Mutating a minibinder against an Agrococcus DUF3145 protein

The target was a DUF3145 domain-containing protein from Agrococcus, possibly a single domain of it. The site combined helical surface bearing exposed tryptophans with neighbouring polar loops, and the binder was a 67-residue minibinder. All structures and binding effects here were computed, and none was measured.

Target sequence: MALNATNAHHAHGMVTIHAAQRALQLHLEWAVGRALGAASGFSFEWEAQPAQAGSFRATSAWDGSVGTGAILASALREWEIPFEVTESSNDGLSVHYMATPELGLFTGTTDRGGSIVVDEHRIHLAFAKHAGDADGLASEFGRLLGVPWDTELEPLRHAQDLSRTIWMDRAV

Starting binder: SDDEEDKEKIQELMERLIKMVGSGKSKNSNGFSISWRVLAKIFPHIEDLIKNGDYEEAISLLEDLLA

At the start, the binder's loop laid F32 against target A20, Q21, Q52 and S55, while S35 hydrogen-bonded to target E80. On helix 2, V38 and K41 rested on target W79, I42 on target L24, and H45 on target H27 and W30. Helix 3 met target R22 and A23. Each variant was made from the best design so far, called the template, and every mutation is on the binder.

Following F32->Q/L61->S, the target was predicted to be bound better than by the starting design. F32 had only packed against the target, whereas Q32 stayed on target Q21 and hydrogen-bonded to the G54 backbone and S55. S61 traded leucine's contact with target A23 for a hydrogen bond to target H27, and binder S33 gained a backbone bond to target Q21. An amide plausibly suits this polar loop better than a ring, though the mutations were not separated. This became the template.

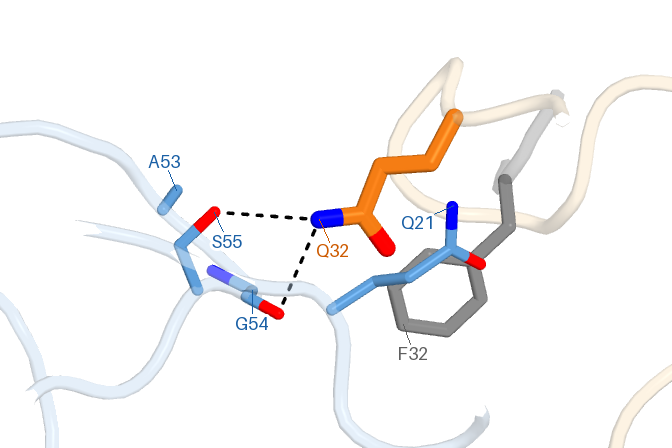
F32->Q by target Q21, G54 and S55, with the old binder laid onto the new pose, the old side chain gray, the new one orange and target residues blue. Dashes in these pictures mark polar contacts in a single prediction; only those that persist from model to model count as bonds in the text.

Relative to the template, N30->I/V38->W made a far poorer predicted binder, with no reliable pose. N30 had touched target G54, and V38 had sat on target W79 and E80. Tryptophan may be too bulky for valine's spot.

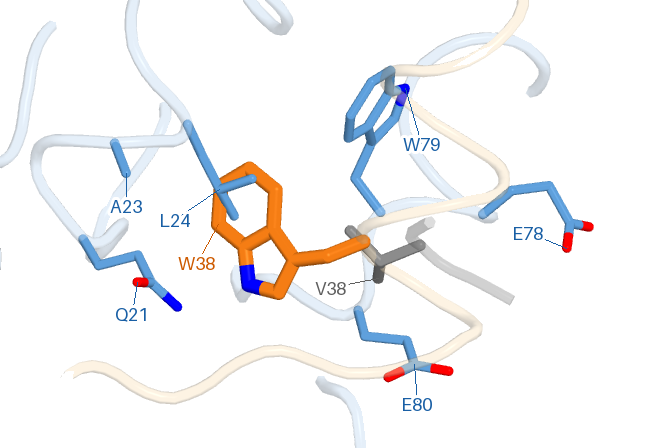
V38->W near target L24, W79 and E80, overlaid on the template's pose.

The V38->D/D48->Q form performed far worse in the prediction and could not be placed confidently. Aspartate would put a negative charge beside target E80, a likely repulsion, while glutamine altered a residue that had hydrogen-bonded to target W30.

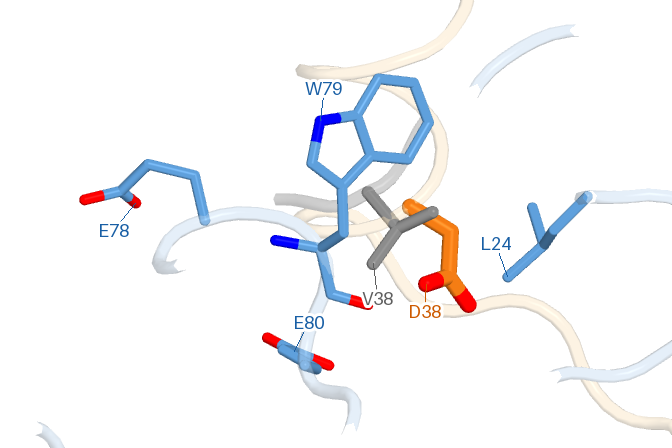
V38->D near target E78, W79 and E80, overlaid on the template's pose.

After N30->L/I34->F/S35->F/R37->E, much weaker binding was expected, and no dependable pose emerged. Phenylalanine cannot make S35's hydrogen bond to target E80, and E37 would bring acid near target E78 and E80. Either could have hurt, as could the other loop mutations.

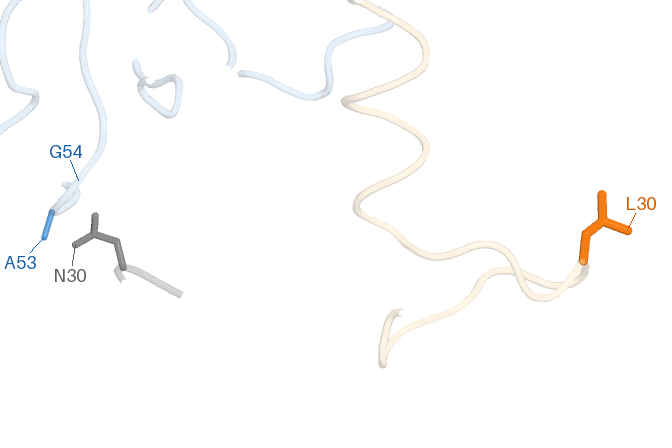
N30->L near target A53 and G54, overlaid on the template's pose.

N30->W/S33->N/R37->L/I42->T also gave a far poorer modelled binder, without a trustworthy pose. I42 had packed on target H27 and W79, and a smaller, polar threonine would probably cover those rings less well. The share of the other mutations, including S33 beside target Q21, was unclear.

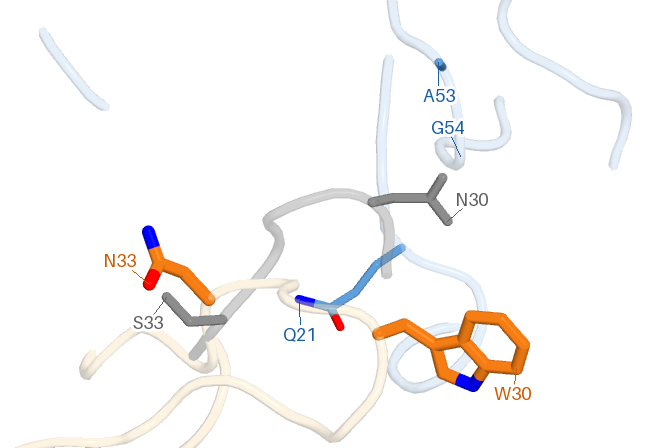
S33->N and N30->W near target Q21, A53 and G54, overlaid on the template's pose.

Against the target, S33->V/V38->D/D48->Y/E57->I was computed to perform far worse, leaving the pose uncertain. It again put aspartate near target E80, and replaced residues that had met target Q21, W30 and L26. The repeat cast suspicion on D38, although both variants carrying it also lost D48.

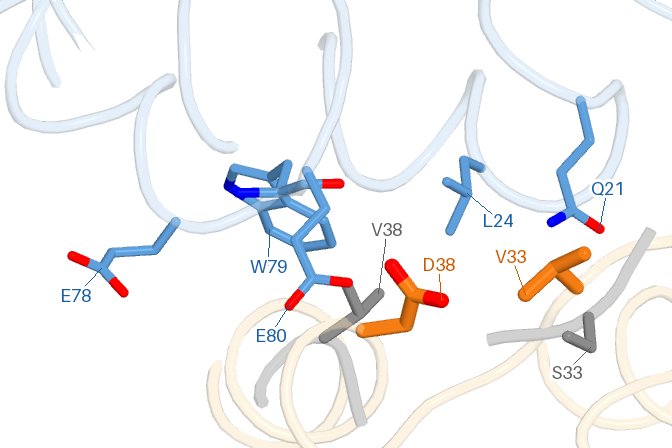
V38->D and S33->V near target Q21, W79 and E80, overlaid on the template's pose.

With V38->A/K41->R/I42->V/L65->K, the target was predicted to be bound far less well, in no convincing pose. Binder positions 38, 41 and 42 had all packed on target W79, so trimming two of them may have left that ring poorly covered. Lysine also put a charge where L65 had touched target A23.

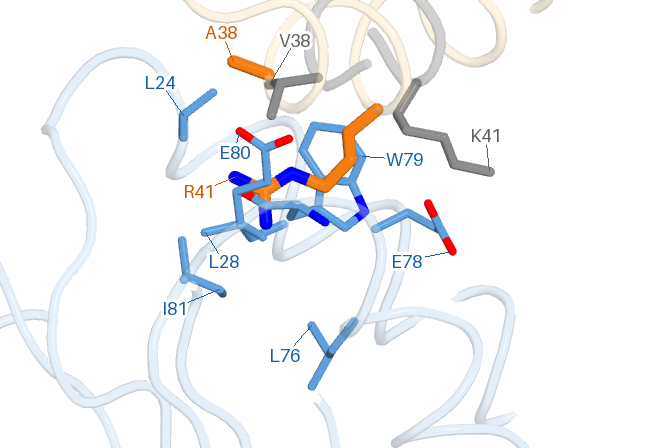
K41->R and V38->A near target E78, W79 and E80, overlaid on the template's pose.

K41->V/D64->K made a poorer predicted binder, which docked differently. Position 41 left target E78 and W79 for T86 and G114, and K64 had no stable contact where D64 had formed a salt bridge with target R22. Reversing that charge, or shortening the side chain over W79, may have unseated the binder.

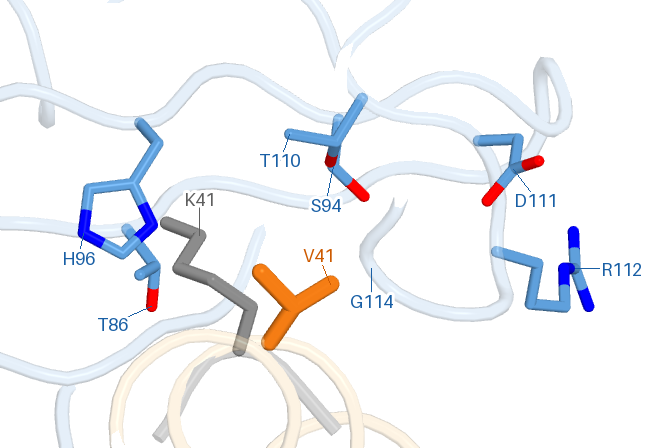
K41->V near target T86 and G114, with the old binder laid onto the new pose.

The K41->P/L65->E form fared far worse in the model, with no credible placement. Proline likely disturbed helix 2 where it met target E78 and W79, and glutamate is a poor match for the methyl group of target A23.

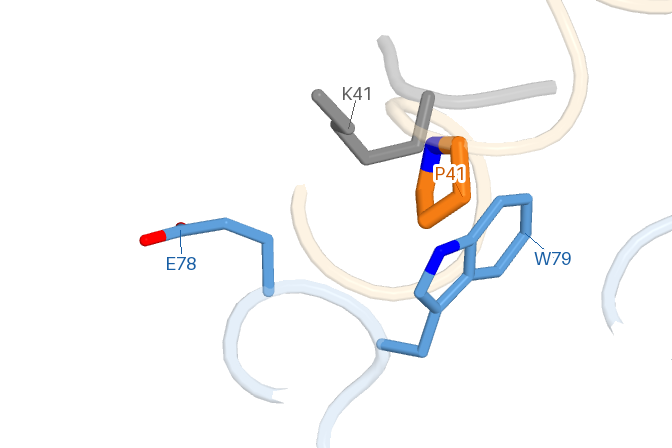
K41->P near target E78 and W79, overlaid on the template's pose.

Following N28->L/I34->K, predicted binding was far weaker and the pose unresolved. Both original residues had only grazed target Q21, with I34 also brushing target L24, so the contacts did not explain so large a drop.

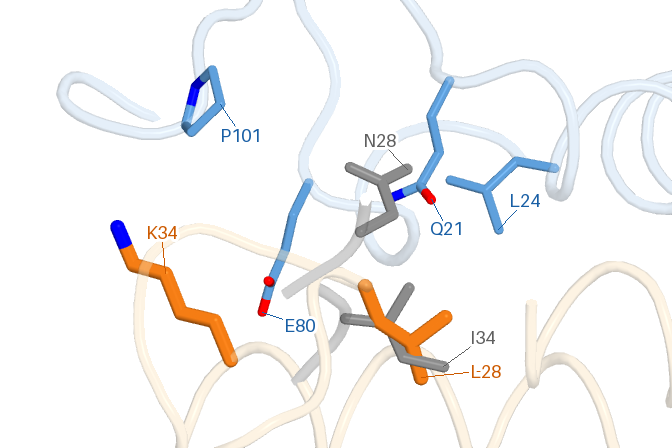
I34->K and N28->L near target Q21 and L24, overlaid on the template's pose.

D64->P/L65->H made a much poorer binder by computation, in a different pose. P64 lost the salt bridge to target R22, and H65 touched target G113 instead of A23. Proline may also have unravelled the end of helix 3.

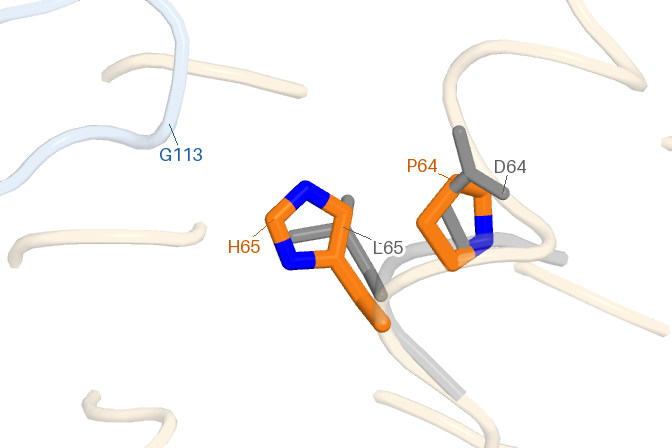
L65->H and D64->P with target G113, the old binder laid onto the new pose.

The R37->G/P44->E form was predicted to perform better than the template. R37 had scarcely reached target E78 and E80, and G37 made no lasting contact. P44 had packed on target W30, while E44 only brushed W30 and R34. Binder I42 regained target L24, and S61 lost its bond to target H27. These contacts explained little, but removing a helical proline and placing an acid near an arginine could both help. Both mutations were carried forward.

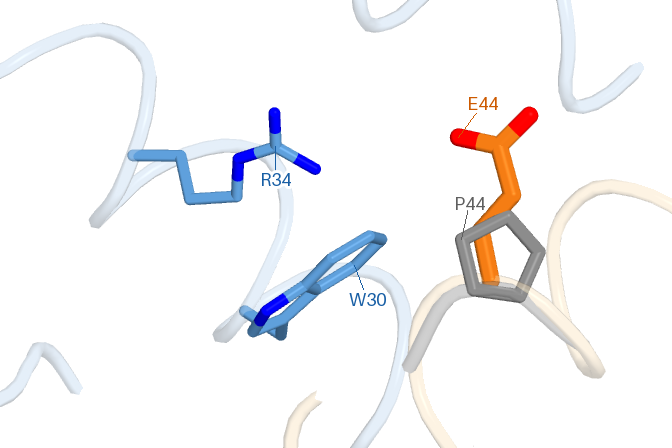
P44->E beside target W30 and R34.

After E44->R/I46->L, the target was expected to be bound less well. R44 packed on target W30 and L46 on target H27, firmer contacts than before, but binder D48 lost its packing on W30 and D64 its salt bridge to target R22. A positive charge near target R34 may have offset the added packing.

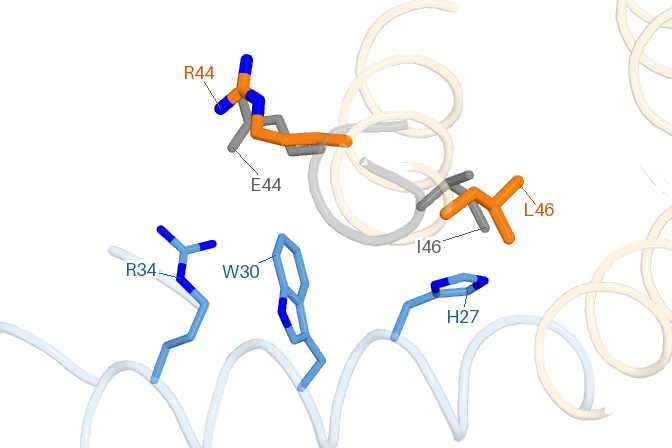
E44->R and I46->L beside target H27, W30 and R34.

V38->R/H45->Y/E57->A/L65->M made a far poorer predicted binder with no settled pose. H45 had packed on target L26, H27 and W30 and hydrogen-bonded to H27. Larger side chains there and at V38, against target W79, may not have fitted.

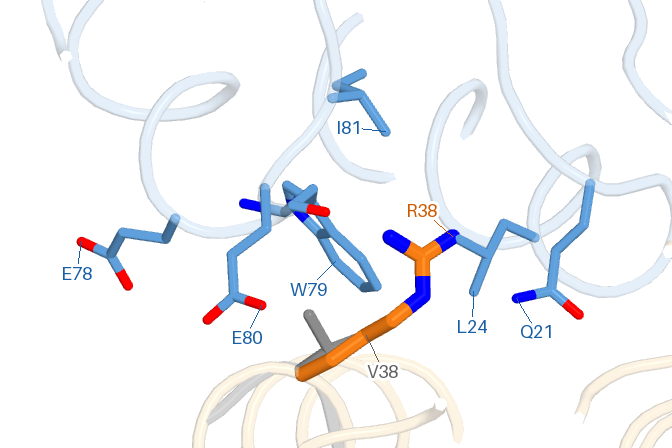
V38->R near target E78, W79 and E80, overlaid on the template's pose.

The I34->Q/H45->D form performed far worse in the model, and its pose shifted. D45 kept the bond to target H27 and added a salt bridge to target R34, but lost target L26, while Q34 lost a faint contact with target Q21. Binder Q32 gave up its bonds to target G54 and S55, suggesting that the new salt bridge came at the loop's expense.

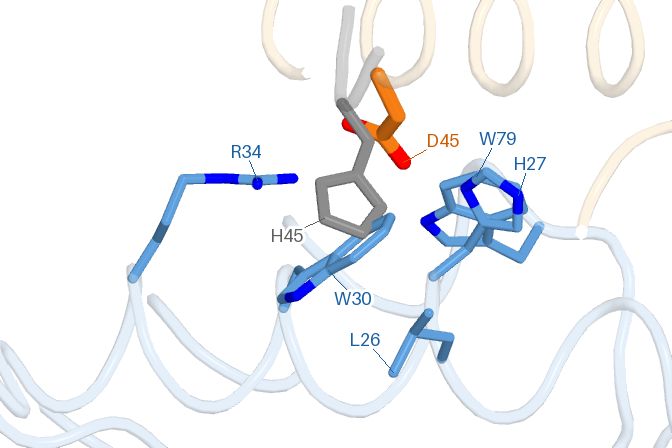
H45->D beside target L26, H27, W30 and R34.

Following M20->A/N30->Y/K41->L/E57->T, the target was predicted to be bound better. Y30 extended asparagine's contact with target G54 to A53. L41 kept the packing on target E78 and W79 but gave up lysine's salt bridge to E78, so nonpolar cover apparently sufficed. T57 loosened its hold on target L26, and position 20 had no steady contact either way. No single mutation could be credited, and all four entered the template.

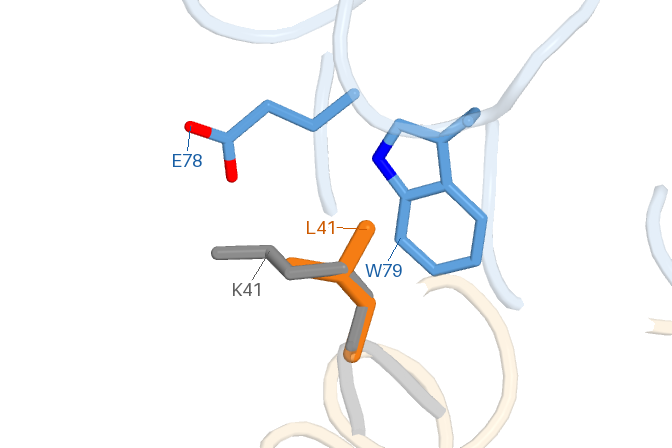
K41->L beside target E78 and W79.

Relative to that template, E44->M/T57->F gave a poorer modelled binder. E44 by now packed on target W30 and formed a salt bridge with R34, whereas M44 only skimmed them. F57 lost threonine's slight touch on target L26. The missing charge pair was the likelier cause.

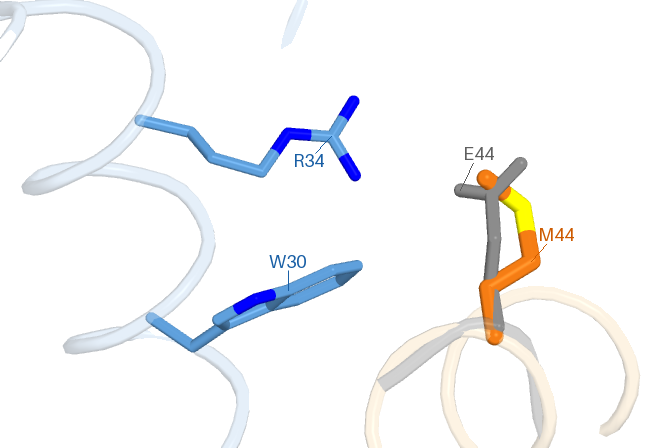
E44->M beside target W30 and R34.

The S33->D/E44->K form was also computed to perform worse. K44 still packed on target W30 but could not pair with R34. D33 lost the backbone bond to target Q21, and binder Y30 and Q32 let go of target A53 and G54 respectively, so either region could have been responsible.

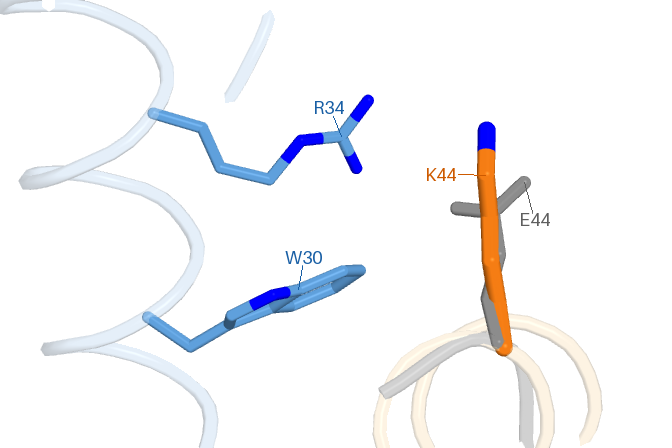
E44->K beside target W30 and R34.

With Y30->D/I42->V, predicted binding was about equal to the template's. D30 kept target G54 but not A53. V42 kept target H27 and W79 but lost L24, which binder I34 and V38 picked up, perhaps compensating. The template was retained.

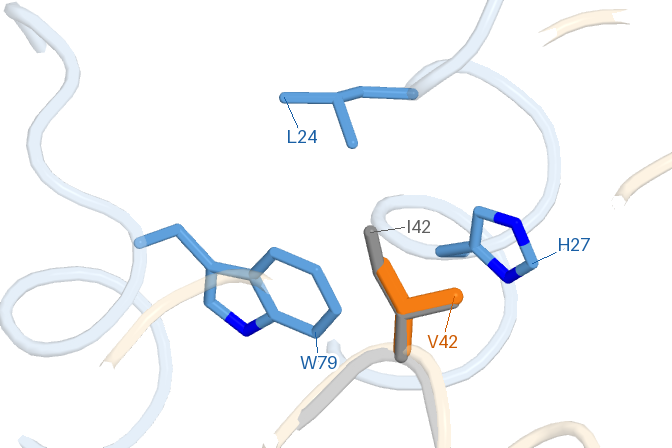
I42->V beside target L24, H27 and W79.

The best design carried M20->A/N30->Y/F32->Q/R37->G/K41->L/P44->E/E57->T/L61->S. It was predicted to bind far better than the start, with a confidently modelled interface.

Final binder: SDDEEDKEKIQELMERLIKAVGSGKSKNSYGQSISWGVLALIFEHIEDLIKNGDYETAISSLEDLLA

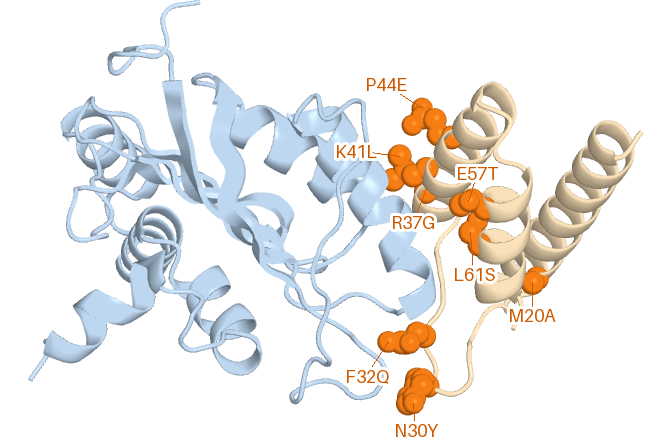
The final complex, with the target pale blue, the binder pale orange and side chains that differ from the start as orange spheres.

The predictions favored medium-sized aliphatic side chains around target W79, supplied by binder V38, L41 and I42, with valine tolerated at 42 in one combination. Along target L26, H27 and W30 they favored H45, flanked by D48 bonding to W30 and an acid at 44 facing target R34. In the binder's loop they favored polar residues: Q32 for target G54 and S55, S33 for target Q21 and S35 for target E80. Position 30 accepted tyrosine or aspartate, and L65 covered target A23.

The predictions disfavored variants that replaced V38, H45 or L65, put a neutral or positive residue in place of E44, or introduced proline into the contacting helices. Since mutations always came in groups, these preferences are inferences, best supported at positions 38, 44 and 65, where different combinations repeatedly agreed.